The target is the ribosomal processing cysteine protease Prp from Bacillales.

Target sequence: MINVRITRVSAQGAIVGFAVKGHAEYARKGWDIVCAGVSTVTFGTVNSIEELTGVVLDTSIDDGFLSGTLVPVEDPEVSAKIQLLLESMVVMLGNIAESYGKYIKIQQVII

Starting minibinder sequence: SEEEARRLIRQIIGGLAALAAQPPRSPAEMERRLDEIERLIDELERAGGRPQTVRIARSIVRDLRAENRRRQ

Structure prediction before any mutation:
């Protein structure tokens, strides 16, 4: 199971981090496709933030999947662009989870 | 160059997207597709791509390859 954790300041508030982790449980047919899709969305989002805003997220690899945290950004317009891109990532991961719900679970975490 | 590094990153992301859109028909085809992406990652490193970016890309390929081999 791929576990996606989205960390927010409040239930509908700003995203401050995401973590994508997998367990050693064997996937059925399509696991490699789901992993490729999740990797494309997460890596593509981090790259898009860098290309479009110049901001580099603080990223790490855990269990072969990408995790990232957002450091504070002073410019409110840049911050808003980053949030839109992160919300887009959440939507895309949600679309994958709707189609492949036996492979991927998404949860929200409030700090 | 920075311009060359950006182009290679887009190609790597495109390769990953292609795996999802046009799934490999066999474990051997998956290995070949991953080898192609890894060649792009090697070029990114030589072109001066950021070490963090290279590590992320290599980790993704490594995990896809390991999963592909578990299914054999």

Every structure and outcome here is a computer prediction, and nothing has been measured in a laboratory.

Q: Is the Ala20→Val + Leu64→Trp design predicted to bind more poorly than its parent, the best design so far?

A: Yes, far more poorly. In the parent, binder Ala20 in helix 1 grazes target Ile33, Ala36 and Gly37, while binder Leu64 in helix 3 rests against target Cys35. The new design cannot be placed reliably on the target. Added bulk may crowd this target helix, but neither substitution can be singled out.

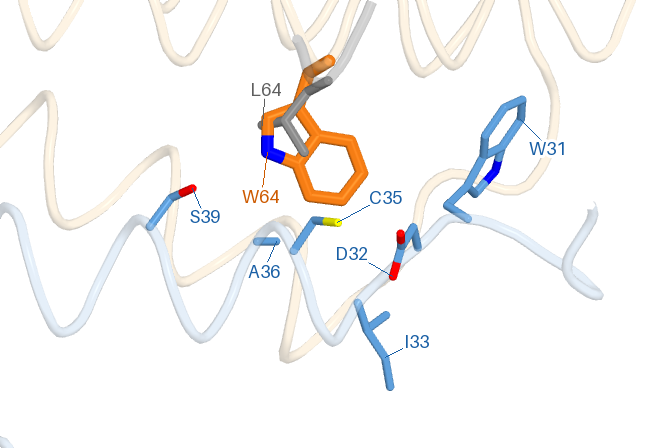
Leu64→Trp near target Asp32, Cys35 and Ala36, with the old side chain gray, the new one orange and target residues blue. These views use one predicted model apiece and draw its polar contacts as dashes; a bond that most other predictions lack is treated as absent in the text.

Q: Is predicted binding preserved, improved or reduced following Glu67→Gln?

A: Greatly improved, and this design becomes the parent. Both side chains, in helix 3, lie against target Trp31 and hydrogen-bond to it, so the local contacts do not explain the gain. Removing a negative charge near target Asp32 may relieve repulsion.

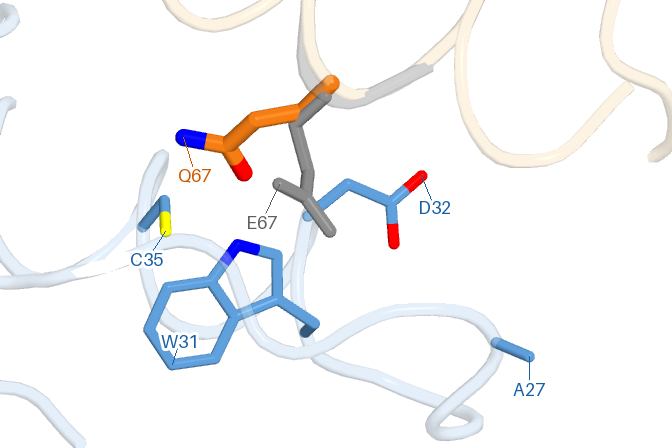
Glu67→Gln beside target Trp31 and Asp32.

Q: Should Ile9→Met + Leu19→Ser be considered a predicted gain-of-binding design?

A: No, it loses heavily. In the parent's helix 1, Ile9 meets target Asn47 and Leu19 brushes target Ile33 and Ala36. The pair leaves no dependable model of the complex. Serine is less hydrophobic and less helix-friendly than leucine, but either substitution could be responsible.

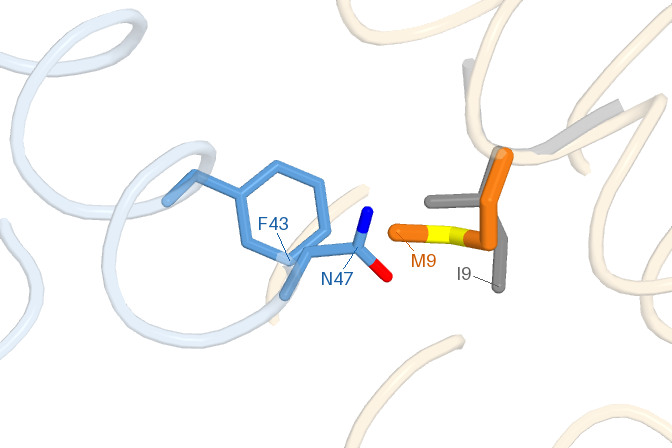
Ile9→Met near target Phe43 and Asn47.

Q: What is the predicted binding consequence of Ile9→Ala?

A: Reduced binding, so the parent stays. Isoleucine sits against target Asn47, which alanine hardly reaches. A lone methyl group may be too little side chain here.

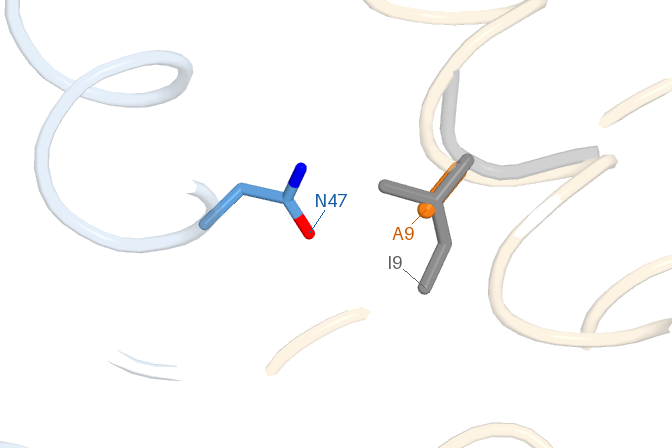
Ile9→Ala opposite target Asn47.

Q: Assume Gln52→Asn + Ile60→Ala are introduced. Is binding predicted to drop?

A: Yes, steeply. In the parent's helix 3, Gln52 hydrogen-bonds to target Thr59, including its backbone, and Ile60 covers target Ser39 and Phe43. The new complex is too uncertain to read. Shortening these side chains could cost polar reach, hydrophobic cover or both.

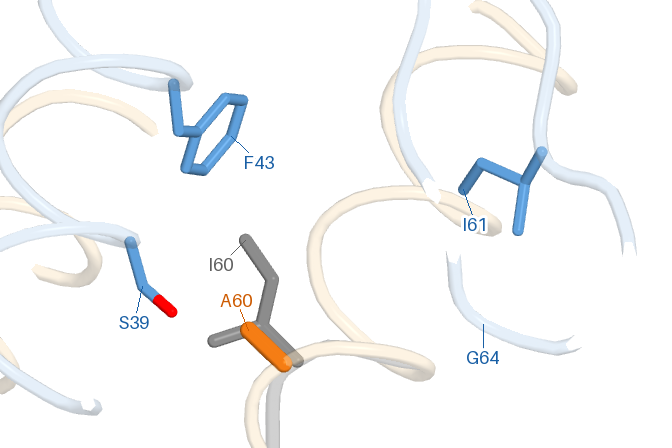
Ile60→Ala near target Ser39, Phe43 and Ile61.

Q: Would Ala20→Leu be expected to mature affinity?

A: No, it erodes predicted affinity. Leucine presses on target Ile33 and Gly37, which alanine only skims. Closer contact need not help: the helices may already be too near each other to accommodate a larger side chain comfortably.

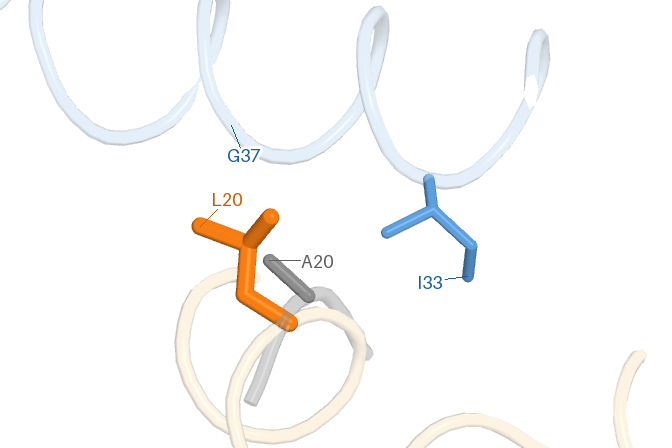
Ala20→Leu beside target Ile33 and Gly37.

Q: Is the Ile12→Glu + Ala17→Asp design a poorer predicted binder than the parent?

A: Yes, much poorer. In the parent's helix 1, Ile12 lightly touches target Phe43, and Ala17 makes a backbone hydrogen bond with target Thr40. No trustworthy arrangement emerges for the new design. Burying carboxylates against this uncharged patch would probably be costly, though their separate effects are unknown.

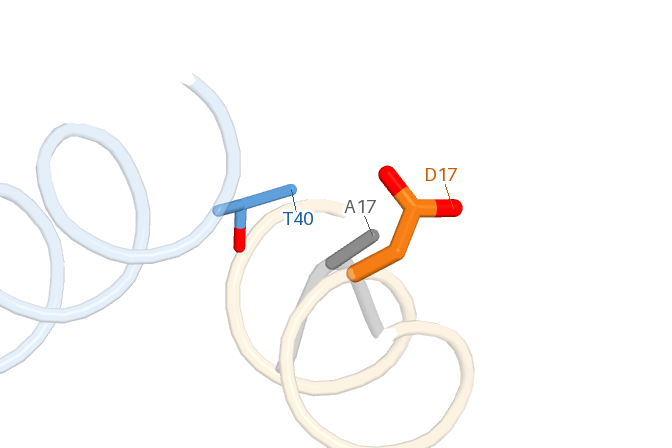
Ala17→Asp near target Thr40, with the variant laid onto the parent's pose.

Q: Does Ile9→Thr + Arg65→Leu preserve, improve or reduce predicted binding?

A: It improves it, and both substitutions carry forward. Binder Thr9 only skims target Phe43 and Asn47, whereas isoleucine sat firmly against Asn47. Position 65 in helix 3 has no lasting target contact as either residue, although neighbouring binder Leu64 now meets target Asp32. These contacts offer no clear explanation, and the credit cannot be divided.

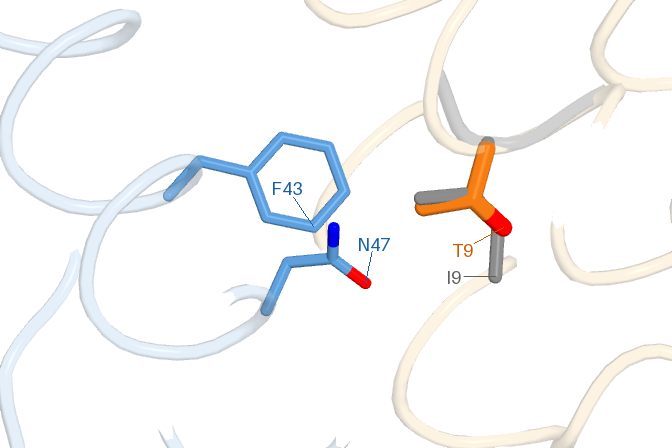
Ile9→Thr near target Phe43 and Asn47.

Q: Is Thr9→Asn + Arg70→Trp a gain-of-binding design in the predictions?

A: No, it suffers a large loss. Binder Asn9 gains a hydrogen bond to target Asn47. Near the end of helix 3, Trp70 lies against target Tyr26 and Ala27 but lacks arginine's hydrogen bond to Tyr26. Binder Gln52 also loses a hydrogen bond to the target Leu57 backbone. The lost bonds may matter, but neither substitution is tested alone.

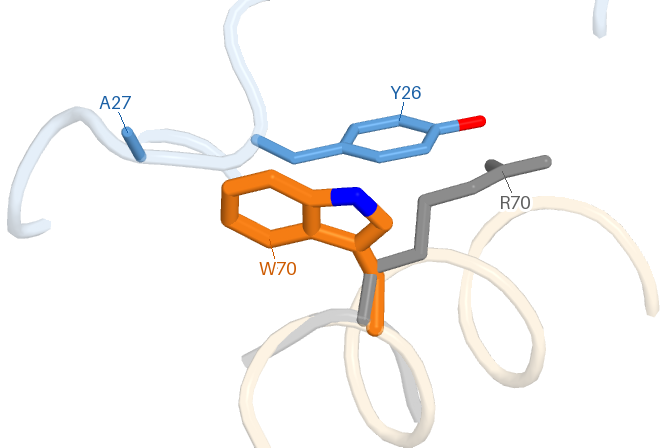
Arg70→Trp beside target Tyr26 and Ala27.

Q: How would you summarise the predicted effect of Arg6→Lys on binding?

A: Essentially unaltered, and the parent keeps Arg6. Both side chains reach from helix 1 to target Glu51. Each is long and positively charged, which probably makes them interchangeable beside this acidic residue.

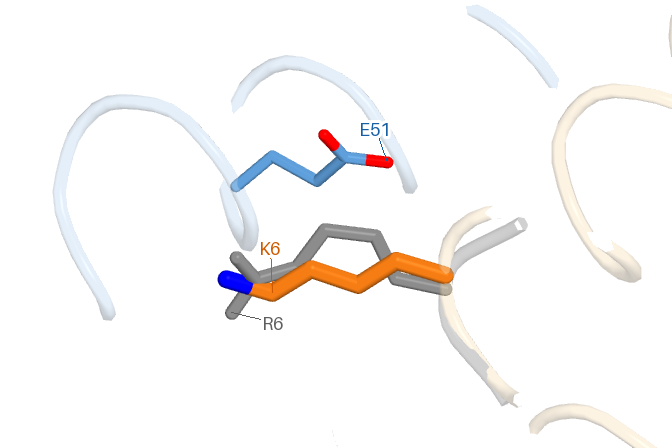
Arg6→Lys beside target Glu51.

Q: Suppose Thr53→Lys + Asp63→Thr are introduced. Is binding predicted to fall?

A: No, it is predicted to rise, making this the new parent. In helix 3, Lys53 keeps threonine's contact with target Phe43 and adds a hydrogen bond to target Asn47 and a salt bridge to target Glu50. Binder Thr63 keeps the contact with target Gly64, hydrogen-bonds to its backbone and touches target Asp63. Binder Ser59 also bonds to that backbone, and binder Gln67 now meets target Ala24. Adding positive charge and removing negative charge both plausibly suit these acidic surroundings, but the gain belongs to the pair.

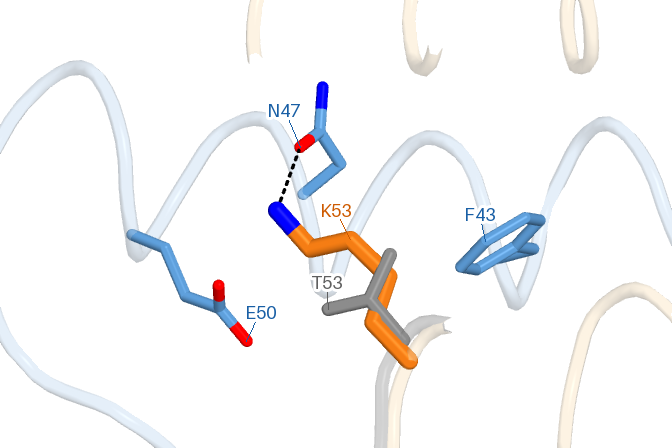
Thr53→Lys among target Phe43, Asn47 and Glu50.

Q: Would Ile60→Tyr count as an affinity-maturing substitution in the predictions?

A: No, predicted affinity falls sharply. Tyrosine still touches target Ser39, reaches target Phe65 and Leu66 and hydrogen-bonds to target Thr42, but it gives up isoleucine's contact with target Phe43. Binder Thr63 also stops resting against target Asp63 and Gly64. The large ring probably disturbs the seating of helix 3.

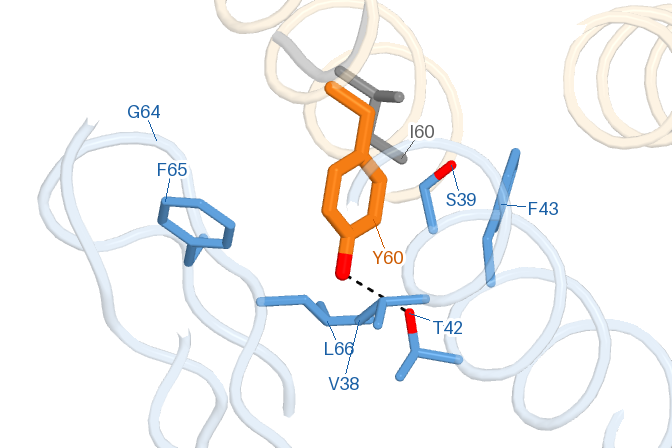
Ile60→Tyr among target Ser39, Thr42, Phe43, Phe65 and Leu66.

Q: Is Thr9→Gln + Ala20→Met expected to bind more poorly than the parent?

A: Yes, by a wide margin. Binder Gln9 makes fuller contact than threonine with target Phe43 and Asn47, and Met20 extends to target Ile33, Gly37 and Tyr100. Meanwhile, binder Lys53 leaves target Phe43, Ser59 loses its bond to target Gly64, and Gln67 leaves target Ala24. Extra bulk on helix 1 may shift helix 3, though the substitutions' shares are unknown.

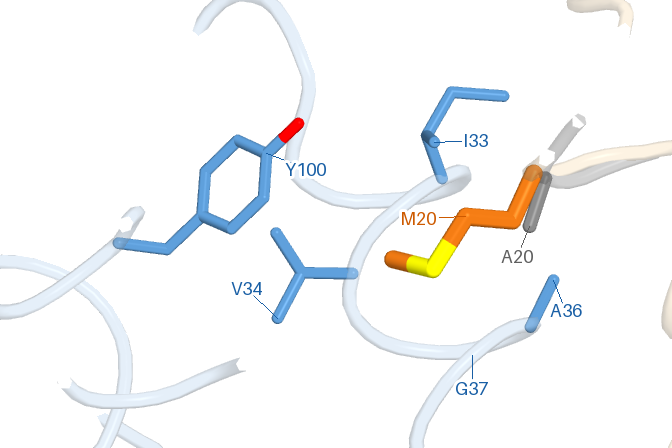
Ala20→Met near target Ile33, Gly37 and Tyr100.

Q: Is modelled binding preserved, improved or reduced following Ile41→Val + Gln67→His?

A: Preserved, and the parent stays. Binder position 41 in helix 2 makes no persistent target contact either way. His67 keeps glutamine's contact with target Ala24, adds target Tyr26 and Trp31, and hydrogen-bonds to target Asp32. The broader contact brings no net gain, and the site seems to tolerate either of these polar, non-acidic residues.

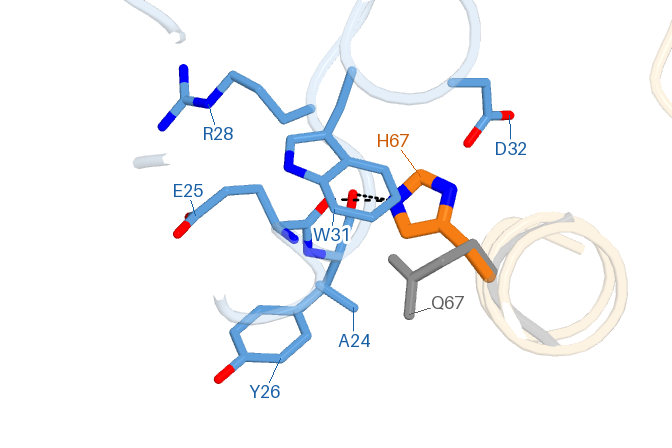
Gln67→His among target Ala24, Tyr26, Trp31 and Asp32.

Q: Should Arg55→Glu + Ala57→Met be classed as a predicted gain of binding?

A: No, it is a large loss. In helix 3, Glu55 gives up arginine's faint contact with target Ile61, while Met57 touches target Phe43 as alanine does. Binder Ile60 loses Phe43, and binder Ser59 loses its bond to target Gly64. Methionine may crowd isoleucine away from the ring, but the charge reversal could also contribute.

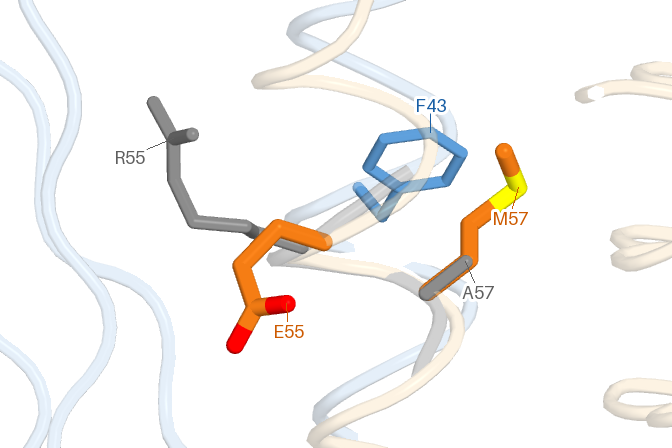
Arg55→Glu + Ala57→Met, with target Phe43.

Q: What does Ala20→Leu + Ser59→Thr do to predicted binding?

A: It reduces it. Binder Leu20 presses on target Ala36 and Gly37, which alanine only grazes, and binder Pro23 loses target Ile33. In helix 3, Thr59 keeps serine's contact with target Ile61, but both it and binder Thr63 lose their hydrogen bonds to the target Gly64 backbone. Leu20 is already unfavourable alone in an earlier parent, so Thr59's own effect is uncertain.

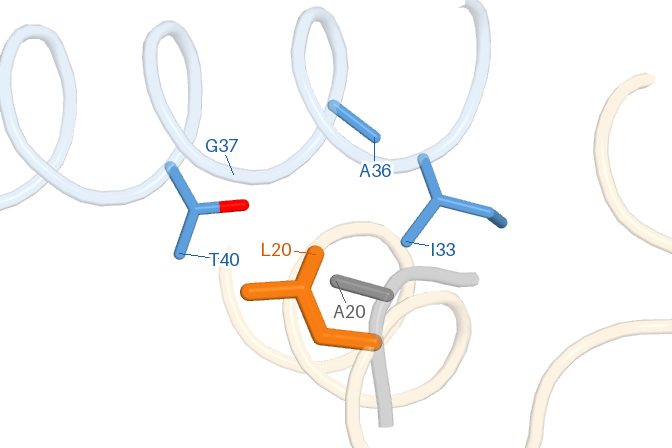
Ala20→Leu near target Ile33, Ala36, Gly37 and Thr40.

The best design overall carries Ile9→Thr + Thr53→Lys + Asp63→Thr + Arg65→Leu + Glu67→Gln. It is predicted to bind far better than the starting design, with a confidently modelled interface.

Final sequence: SEEEARRLTRQIIGGLAALAAQPPRSPAEMERRLDEIERLIDELERAGGRPQKVRIARSIVRTLLAQNRRRQ

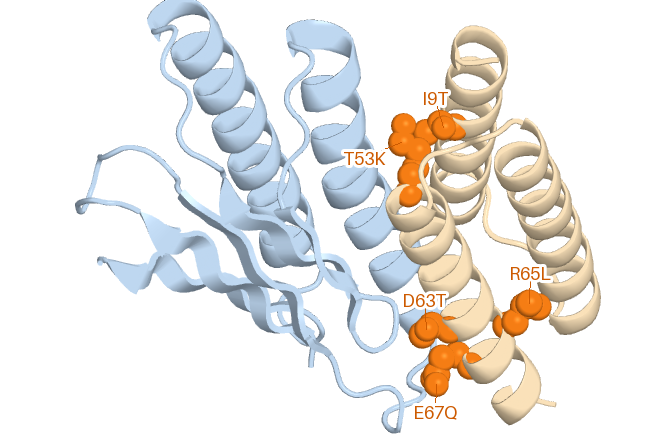
The final complex, with the target pale blue, the binder pale orange and side chains that differ from the start as orange spheres.

Against this target, the predictions favor a snug hydrophobic centre around target Phe43, supplied by binder Ile13, Ile56, Ala57 and Ile60. Position 60 does best with isoleucine among the residues tried. Small residues appear to suit positions 17 and 20, facing the target helix that runs through Ile33 to Thr40.

Around this centre, the predictions favor positive or neutral polar side chains. Binder Arg6 (or lysine) and Arg10 face target Glu51, Arg50 and Lys53 pair with target Glu50, and Arg71 pairs with target Asp32. Binder Gln52 hydrogen-bonds to target Thr59, while Ser59 and Thr63 bond to the target Gly64 backbone. Position 67 prefers glutamine to glutamate, and histidine appears to serve as well.

The predictions argue against enlarging binder position 20, placing tyrosine at 60, trimming 9 to alanine or keeping an acid at 67. On evidence from paired substitutions only, they also discourage acids at 12 and 17 and extra bulk at 57 and 64. New contacts are no guarantee of stronger predicted binding, especially when they displace those that seat helix 3.